User: The target is a type II toxin-antitoxin system HicA family toxin from a Deltaproteobacteria bacterium.

Target sequence: MCVQRASGNQWKEAVRAFEKAGFRILRRKGSHCLLYKEGGALLIIPVHCAELKIGLLKKEIKKAGLTVEQFKKLL

Starting antibody Fv: VH: EVQLVQSGAEVKKPGESLKISCKGSGYSLTSLYIGWVRQMPGKGLEWMGIIYLGNSKTRYSPSFQGQVTISADKSISTAYLQWSSLKASDTAMYYCARHFNYFTFMEFWGQGTLVTVSS VL: DIQMTQSPSSLSASVGDRVTITCRASQSIDMSLNWYQQKPGKAPKLLIYAGMFEYSGVPSRFSGSGSGTDFTLTISSLQPEDFATYYCQQNSSSPLTFGQGTKVEVK

This is the structural model for those sequences.
């Protein structure tokens, strides 16, 4: 459901939420963006993807040290 | 620049103990994750485990759990790999490497420590 | 454990050749795949991380692609210093595992 009407902004909103959690964009290449937090995880976010897979987002949220609820509050 | 310098080559007999070291140097590294990798003669690379020097928390590959001890002394930025009783099958090159973060790529590698175990 | 299978185990090539090495994971690892180069008597050296990102100082002739279970390392024009053994390695789950290696030899 959450991926059916995805605009080109879902990945930007996710990146912004992770930035609020202290991550920075480390590098972007093609359709992927790497985020990093000092002493924290390396996150790999698909960009320009209308279908941000829920399983991938949940995995990246967990790698960031967040619950899904905590992440939603940053959106 | 981060550098990892390992202790020198060892020639040992079966049953002997051994502790080899991996010392990090360079600019301040507050989050230092050191992994150990075995390479048996003529064979590929095998990840053995990882330690965070900040709190000595370790994770072992199941193949090496109970076979070796990974430890650290953060005051001198040093990780250790230790055997209580060496076997001939422990003959190998042992590398330490700094992981970029907990389960990430290994970006800096030590020069390796050759361990030879023979009667 | 996630098994990593490289193909081929070895290959012979000439300077200037395009070389392709593949790596297959026993289950999806998304983009959590790294490539290393190792020359005889030397420590491995990181080439590619996160499936496709060249590490600092790695020549542009090296590229990585793929996601999920199938990954490729490509050397667009083989140079004399590229004769070595190449390893893929997954970091999707513990234990971290390497492929068995691909030796690139002079034809």
């Amino acid at each position: 459901m959450c991926v059916q009407r995805a605009s080109g902004n879902q990945w930007k909103e996710a990146v912004r939420a992770f930035e609020k959690a202290g991550f920075r964009i480390l590098r972007r290449k093609g359709s992927h963006c790497l985020l990093y937090k000092e002493g924290g995880a390396l996150l790999i976010i698909p960009v320009h993807c209308a279908e941000l897979k829920i399983g991938l987002l949940k995995k990246e949220i967990k790698k960031a040290g967040l619950t899904v609820e905590q992440f939603k509050k940053l959106l | 620049e981060v550098q990892l310098v390992q202790s020198g080559a060892e020639v040992k007999k079966p049953g002997e103990s051994l502790k080899i070291s991996c010392k990090g140097s360079g600019y301040s590294l507050t989050s230092l994750y050191i992994g150990w990798v075995r390479q048996m003669p003529g064979k590929g690379l095998e990840w053995m485990g990882i330690i965070y020097l900040g709190n000595s928390k370790t994770r072992y590959s199941p193949s090496f759990q109970g076979q070796v001890t990974i430890s650290a002394d953060k005051s001198i930025s040093t990780a250790y790999l230790q055997w209580s009783s060496l076997k001939a099958s422990d003959t190998a090159m042992y590398y330490c490497a700094r992981h970029f973060n907990y389960f990430t790529f290994m970006e800096f590698w030590g020069q390796g420590t050759l361990v030879t175990v023979s009667s | 454990d996630i098994q990593m299978t490289q193909s081929p185990s070895s290959l012979s090539a000439s300077v200037g050749d395009r070389v392709t090495i593949t790596c297959r994971a026993s289950q999806s690892i998304d983009m959590s795949l790294n490539w290393y180069q190792q020359k005889p008597g030397k420590a491995p050296k990181l080439l590619i991380y996160a499936g496709m990102f060249e590490y600092s100082g790695v020549p542009s002739r090296f590229s990585g692609s793929g996601s999920g279970t199938d990954f490729t390392l490509t050397i667009s024009s083989l140079q004399p210093e590229d004769f070595a053994t190449y390893y893929c390695q997954q970091n999707s789950s513990s234990p971290l595992t390497f492929g068995q290696g691909t030796k690139v030899e002079v034809k």

Advisor: All structures and binding outcomes here are computed predictions, not measurements.

User: Numbering each chain sequentially, with HC and LC marking the antibody and unprefixed residues the target, what does HC N101→L / LC A50→N do?

Advisor: The modelled interface deteriorates sharply, with no reliable pose. HC N101 in CDR-H3 had hydrogen-bonded to the G40 backbone, and LC A50 lay against I44. Leucine cannot make that bond, and asparagine may be too polar beside I44.

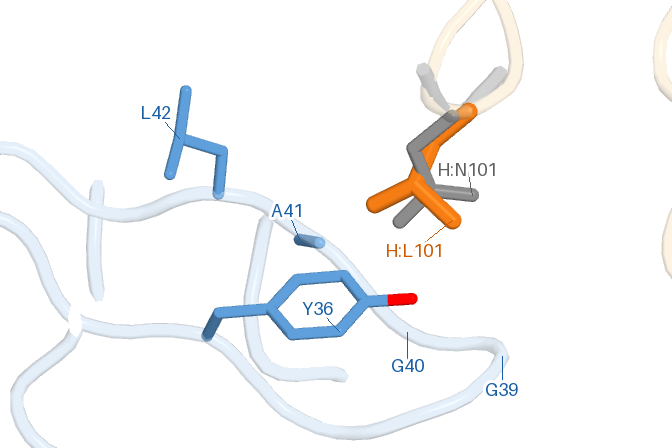
HC N101→L overlaid on the earlier pose near G40, with the old side chain gray, the new orange and target residues blue. Throughout, dashed lines are the polar contacts of just the one model drawn; a bond that most other predictions lack is treated as absent in the text.

User: What about HC N101→F / LC M31→N?

Advisor: Predicted affinity is far lower, and the placement is uncertain. Phenylalanine may crowd the G40 region, while asparagine replaces a methionine that touched H32 and I44.

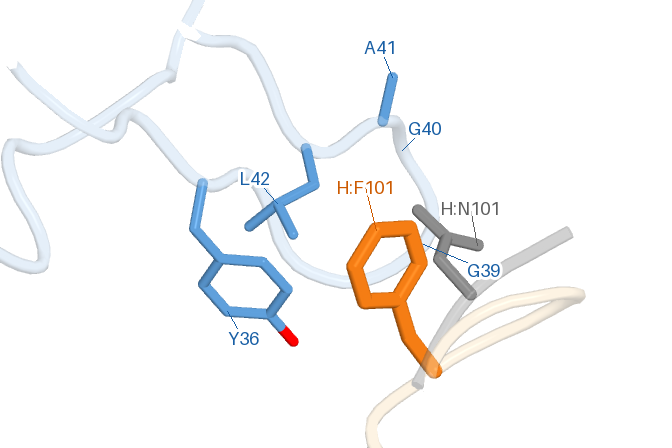
HC N101→F near Y36, G40 and A41.

User: And HC S31→N / F100→M with LC F53→M / E54→Q?

Advisor: This underperforms badly in silico, without a dependable pose. It removes the HC F100 ring from Y36 and the LC F53 ring from R27, K29, H32 and L34. Neutral glutamine also cannot keep LC E54's salt bridges to R27 and K29.

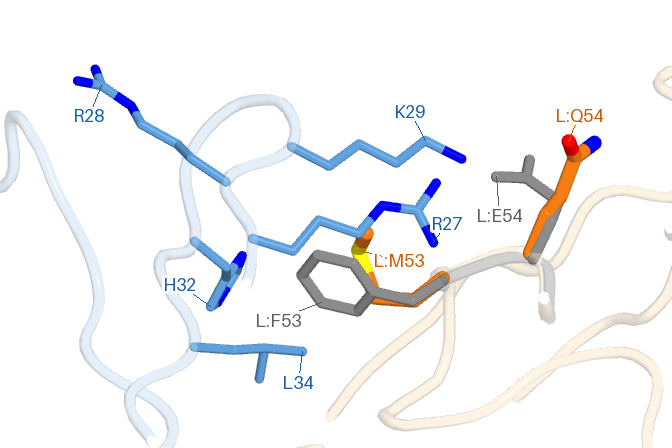
LC F53→M / E54→Q overlaid on the earlier pose beside R27, K29 and L34.

User: How does HC S28→N / L32→S with LC S32→Y / S92→D fare?

Advisor: The modelled interface improves, making this the baseline. None of the old residues touched the target steadily, and the new HC pair doesn't either. LC Y32 in CDR-L1 now rests against I44, E60 and K63, hydrogen-bonding to E60 and the I44 backbone. LC D92 in CDR-L3 forms salt bridges with K59 and K63. Together, these two probably explain the gain.

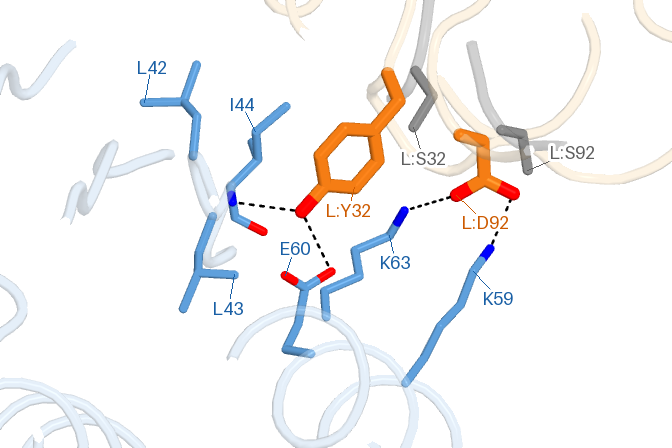
LC S32→Y / S92→D with I44, K59, E60 and K63.

User: What comes of HC L29→F / Y33→F?

Advisor: It outperforms the baseline in silico and replaces it. HC position 33 trades a hydrogen bond to the G39 backbone for ring packing there, and HC Y102 gains packing and a backbone hydrogen bond with G40. HC F29 makes no steady contact, so any contribution is probably indirect.

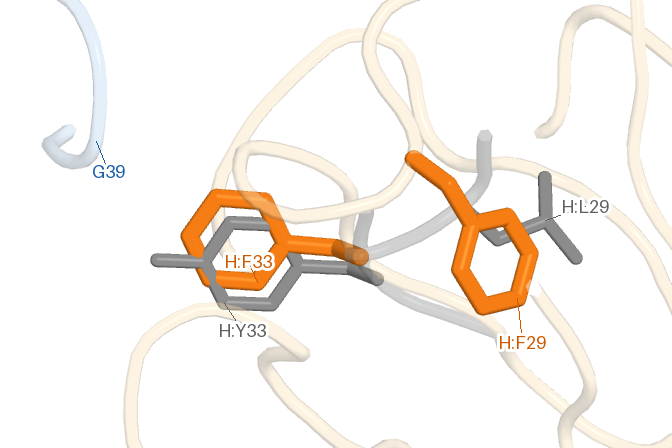
HC L29→F / Y33→F with G39.

User: And HC N101→A / LC M52→S?

Advisor: Predicted affinity is higher, and both substitutions carry forward. HC A101 gives up hydrogen bonds to the K37, G39 and G40 backbone but nestles against Y36 and A41, suggesting a spot suited to a small nonpolar group. LC S52 keeps the backbone bond to K29 without methionine's packing against K29 and H32.

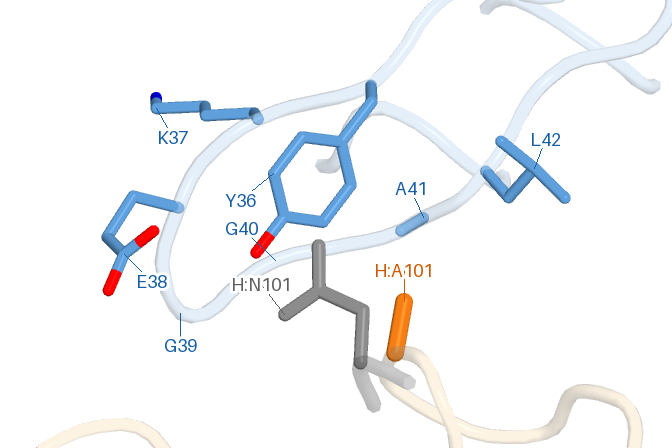
HC N101→A beside Y36, G40 and A41.

User: What happens with HC F33→I / F100→R and LC M31→V / F53→Y?

Advisor: The modelled interaction gets much weaker, and no trustworthy pose emerges. All four originals made packing contacts. Arginine may suit HC F100's site against L26 and Y36 poorly, and a hydroxyl may not fit at LC 53, but neither effect is isolated.

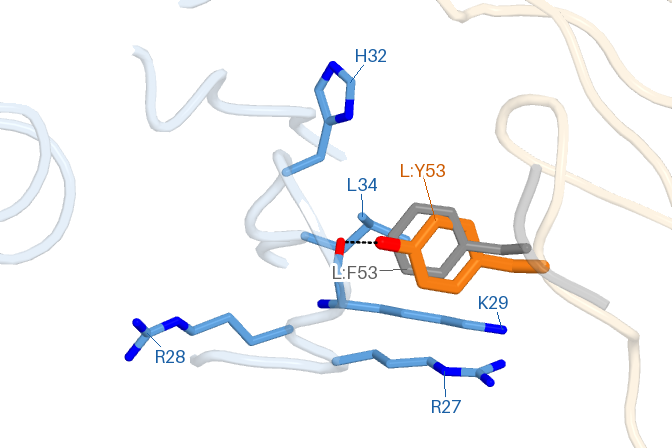
LC F53→Y among R27, K29, H32 and L34.

User: How about HC F100→Y / Y102→P with LC S52→Y / N91→G?

Advisor: Predicted affinity is about the same, so the baseline stays. HC Y100 preserves the L26 and Y36 contacts, and LC Y52 adds hydrogen bonds around K29, S31 and H32. HC P102, lacking an amide hydrogen, loses the backbone bond with G40, while LC 91 only grazes K63 either way. Gains and losses may cancel.

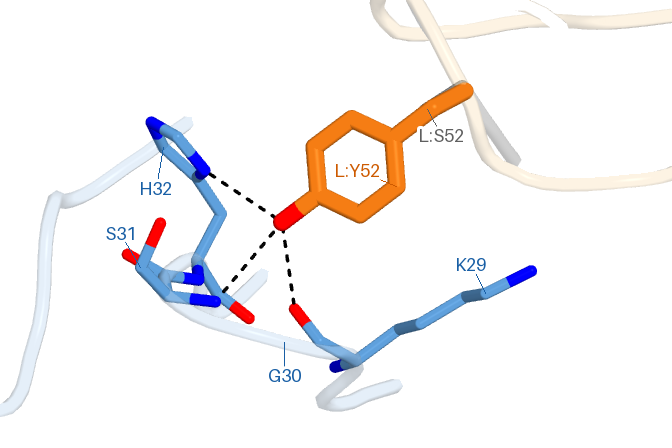
LC S52→Y beside K29, S31 and H32.

User: What does HC A101→G / LC Y32→S do?

Advisor: The modelled interface deteriorates. Glycine lacks the methyl group that met Y36 and A41. Serine seems too short to replace tyrosine, losing its hydrogen bonds and merely brushing I44 and K63. LC D92 also loses some contact with K59 and K63.

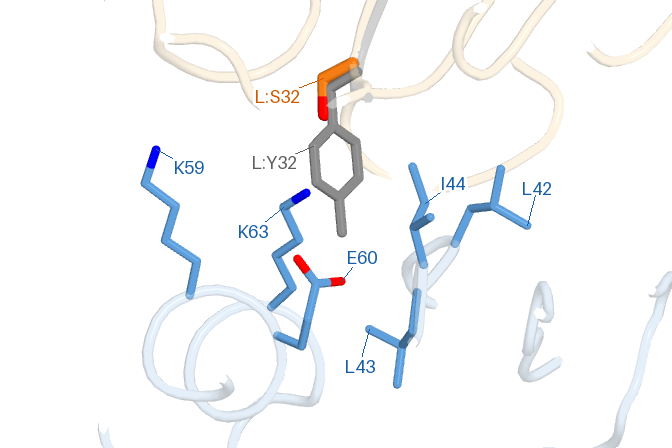
LC Y32→S near I44, E60 and K63.

User: And HC S31→I / F33→L with LC Y32→F / S52→P?

Advisor: Predicted affinity is much lower. The antibody docks differently, with LC F32 against R27 and R28, far from its former partners. The hydrogen bonds from LC 32 to I44 and E60, LC 52 to K29 and HC 31 to E38 vanish, as does HC 33's contact with G39. The missing tyrosine hydroxyl is one plausible cause.

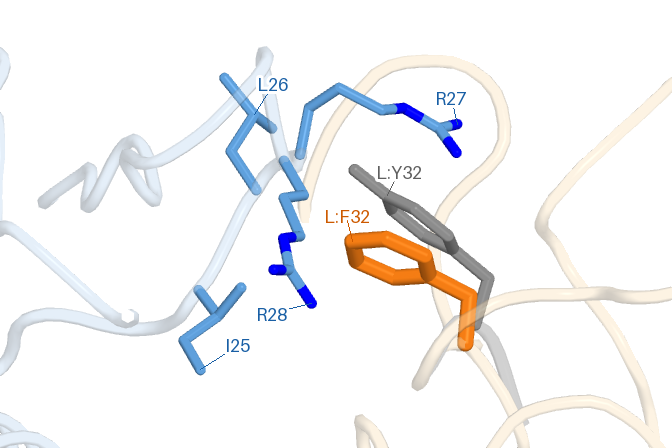
LC Y32→F near R27 and R28, with the two binders superimposed.

User: What about HC S31→N / LC L33→F?

Advisor: The modelled interaction is essentially unchanged, and neither is kept. HC 31 loses its hydrogen bond to E38, which therefore seems dispensable. LC 33 has no steady target contact before or after.

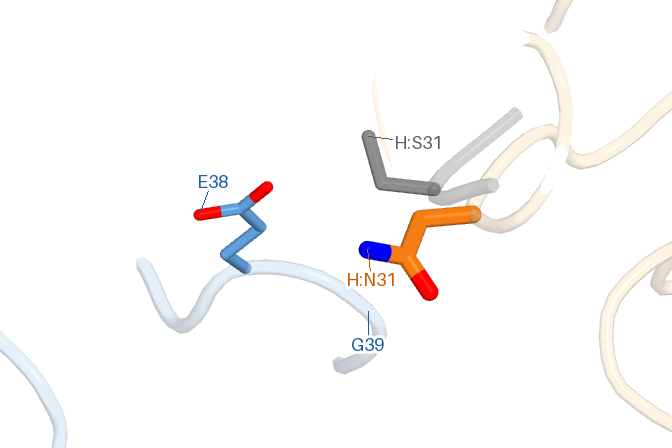
HC S31→N beside E38 and G39.

User: How does LC S28→D / Y49→G fare?

Advisor: It underperforms in silico. LC Y49, a framework residue, hydrogen-bonded to R27 and covered L34, and glycine does neither. LC D28 only skims K59, as serine did, so its charge apparently offers little compensation.

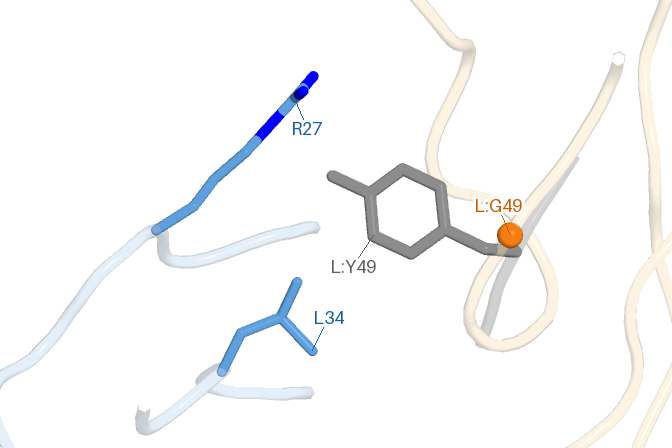
LC Y49→G with R27 and L34.

User: And LC Y32→V / Y49→S?

Advisor: The modelled interface deteriorates severely, leaving the pose unresolved. One tyrosine spanned I44, K59, E60 and K63, the other R27 and L34. These short replacements probably cannot supply the same reach and packing.

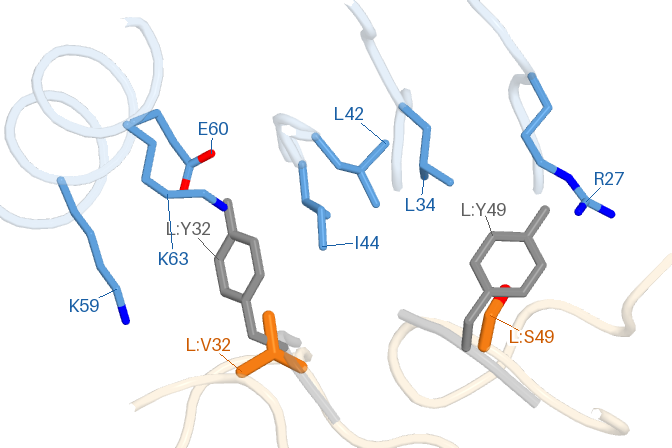
LC Y32→V / Y49→S with R27, L34, I44 and E60.

User: What comes of LC S52→A / F53→L?

Advisor: The modelled interaction gets weaker. Leucine retains R27, K29 and L34 but loses R28 and H32, suggesting that a broad, flat ring fits better. LC 52's backbone bond to K29 and LC A50's contact with I44 also disappear, perhaps because CDR-L2 shifts.

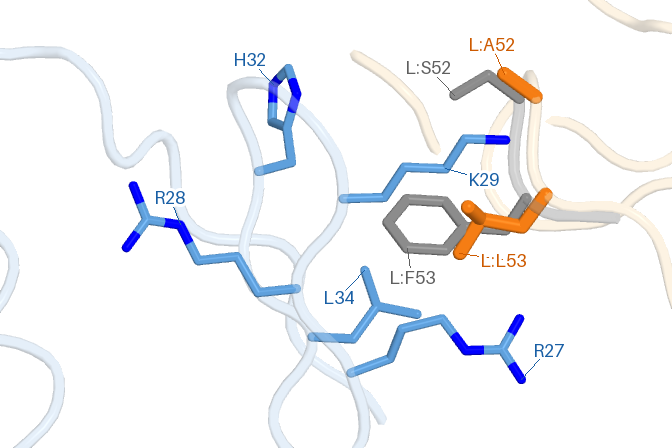
LC S52→A / F53→L beside R28, K29 and H32.

User: How about HC F100→N / LC S52→T?

Advisor: Predicted affinity is lower. The smaller, polar asparagine still meets Y36 but no longer reaches the hydrophobic L26. Threonine preserves the backbone bond to K29, so the lost ring is the likelier cause.

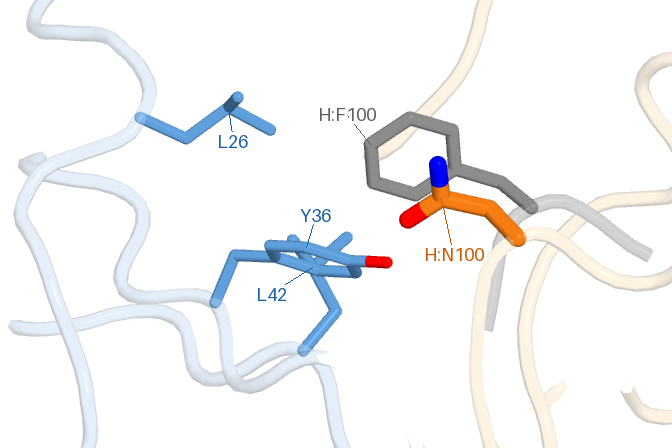
HC F100→N near L26 and Y36.

User: And HC F33→I / LC S52→T?

Advisor: It performs on a par with the baseline in silico, and the baseline stays. HC 33 and HC Y52 both lose contact with G39, apparently at little cost. LC T52 again holds K29, which supports attributing the previous step's decline to HC F100→N.

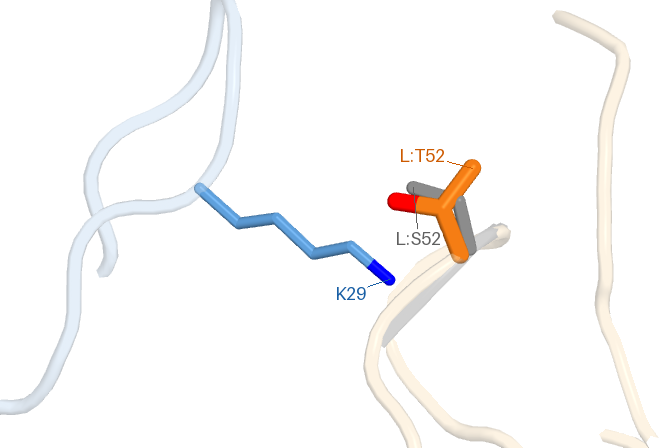
LC S52→T beside K29.

User: What does LC Y49→S / N91→R do?

Advisor: The modelled interaction becomes far weaker, with no credible pose. Serine removes the ring that engaged R27 and L34. LC N91 was only just in contact with K63, and a long, positive arginine could bring crowding or repulsion there.

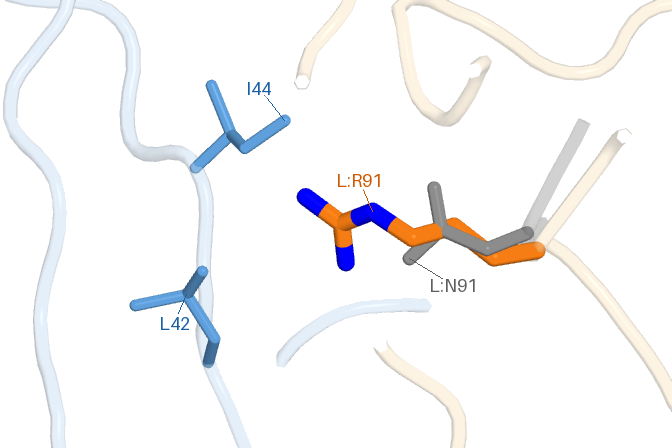
LC N91→R near L42 and I44.

User: And LC I29→Q / Y32→E?

Advisor: This underperforms heavily in silico. LC E32 still touches I44 and forms salt bridges with K59 and K63, but it loses tyrosine's hydrogen bonds and puts negative charge beside E60. LC D92 loses some contact with both lysines. LC Q29 drops a faint K59 contact and may disturb CDR-L1.

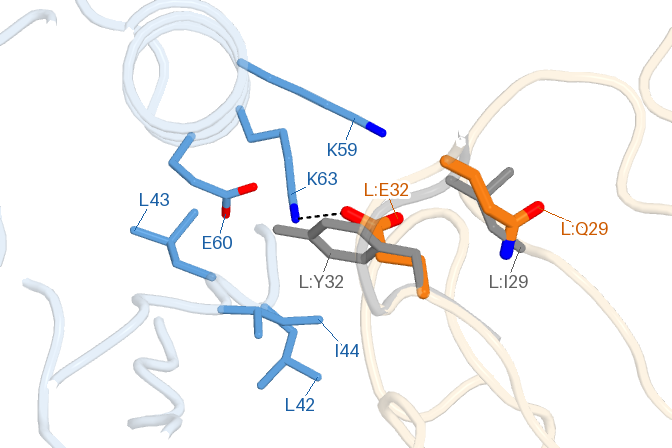
LC I29→Q / Y32→E with I44, K59, E60 and K63.

User: Which design comes out best overall?

Advisor: The baseline from step six, with far higher predicted affinity than the start and a confidently modelled interface. It carries HC S28→N / L29→F / L32→S / Y33→F / N101→A and LC S32→Y / M52→S / S92→D.

Final sequence: VH: EVQLVQSGAEVKKPGESLKISCKGSGYNFTSSFIGWVRQMPGKGLEWMGIIYLGNSKTRYSPSFQGQVTISADKSISTAYLQWSSLKASDTAMYYCARHFAYFTFMEFWGQGTLVTVSS VL: DIQMTQSPSSLSASVGDRVTITCRASQSIDMYLNWYQQKPGKAPKLLIYAGSFEYSGVPSRFSGSGSGTDFTLTISSLQPEDFATYYCQQNDSSPLTFGQGTKVEVK

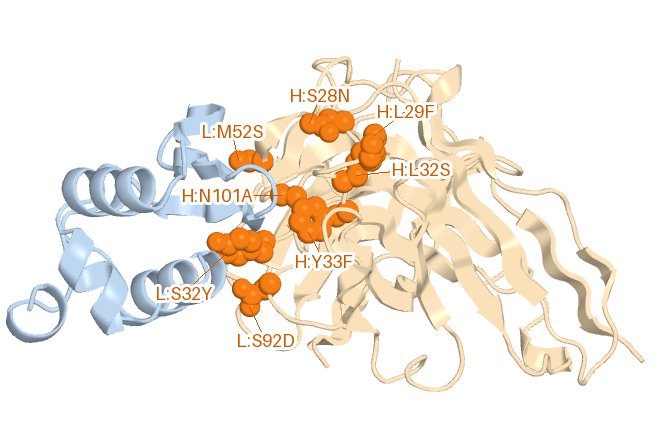
The final complex, with the target pale blue, the antibody pale orange and side chains that differ from the start as orange spheres.

User: What does this target want from a binder?

Advisor: The predictions favor aromatic rings on its strands and acidic groups beside its basic residues, though grouped substitutions leave individual contributions uncertain. Tyrosine suits LC 32, bridging I44 and the helix around E60, and LC 49, over R27 and L34. Phenylalanine suits LC 53, across R27 to L34. LC D30 and D92 pair with K59 and K63, LC E54 with R27 and K29, and nonpolar LC M31 and A50 cover I44.

In CDR-H3, the predictions favor phenylalanine or tyrosine at HC 100 against L26 and Y36, followed by alanine at HC 101. There is more freedom at HC 31, HC 33 and LC 52, where serine, threonine and tyrosine all keep the K29 backbone bond.

They argue against stripping the key rings, placing an acid beside E60, or using bulky hydrophobic residues or glycine at HC 101.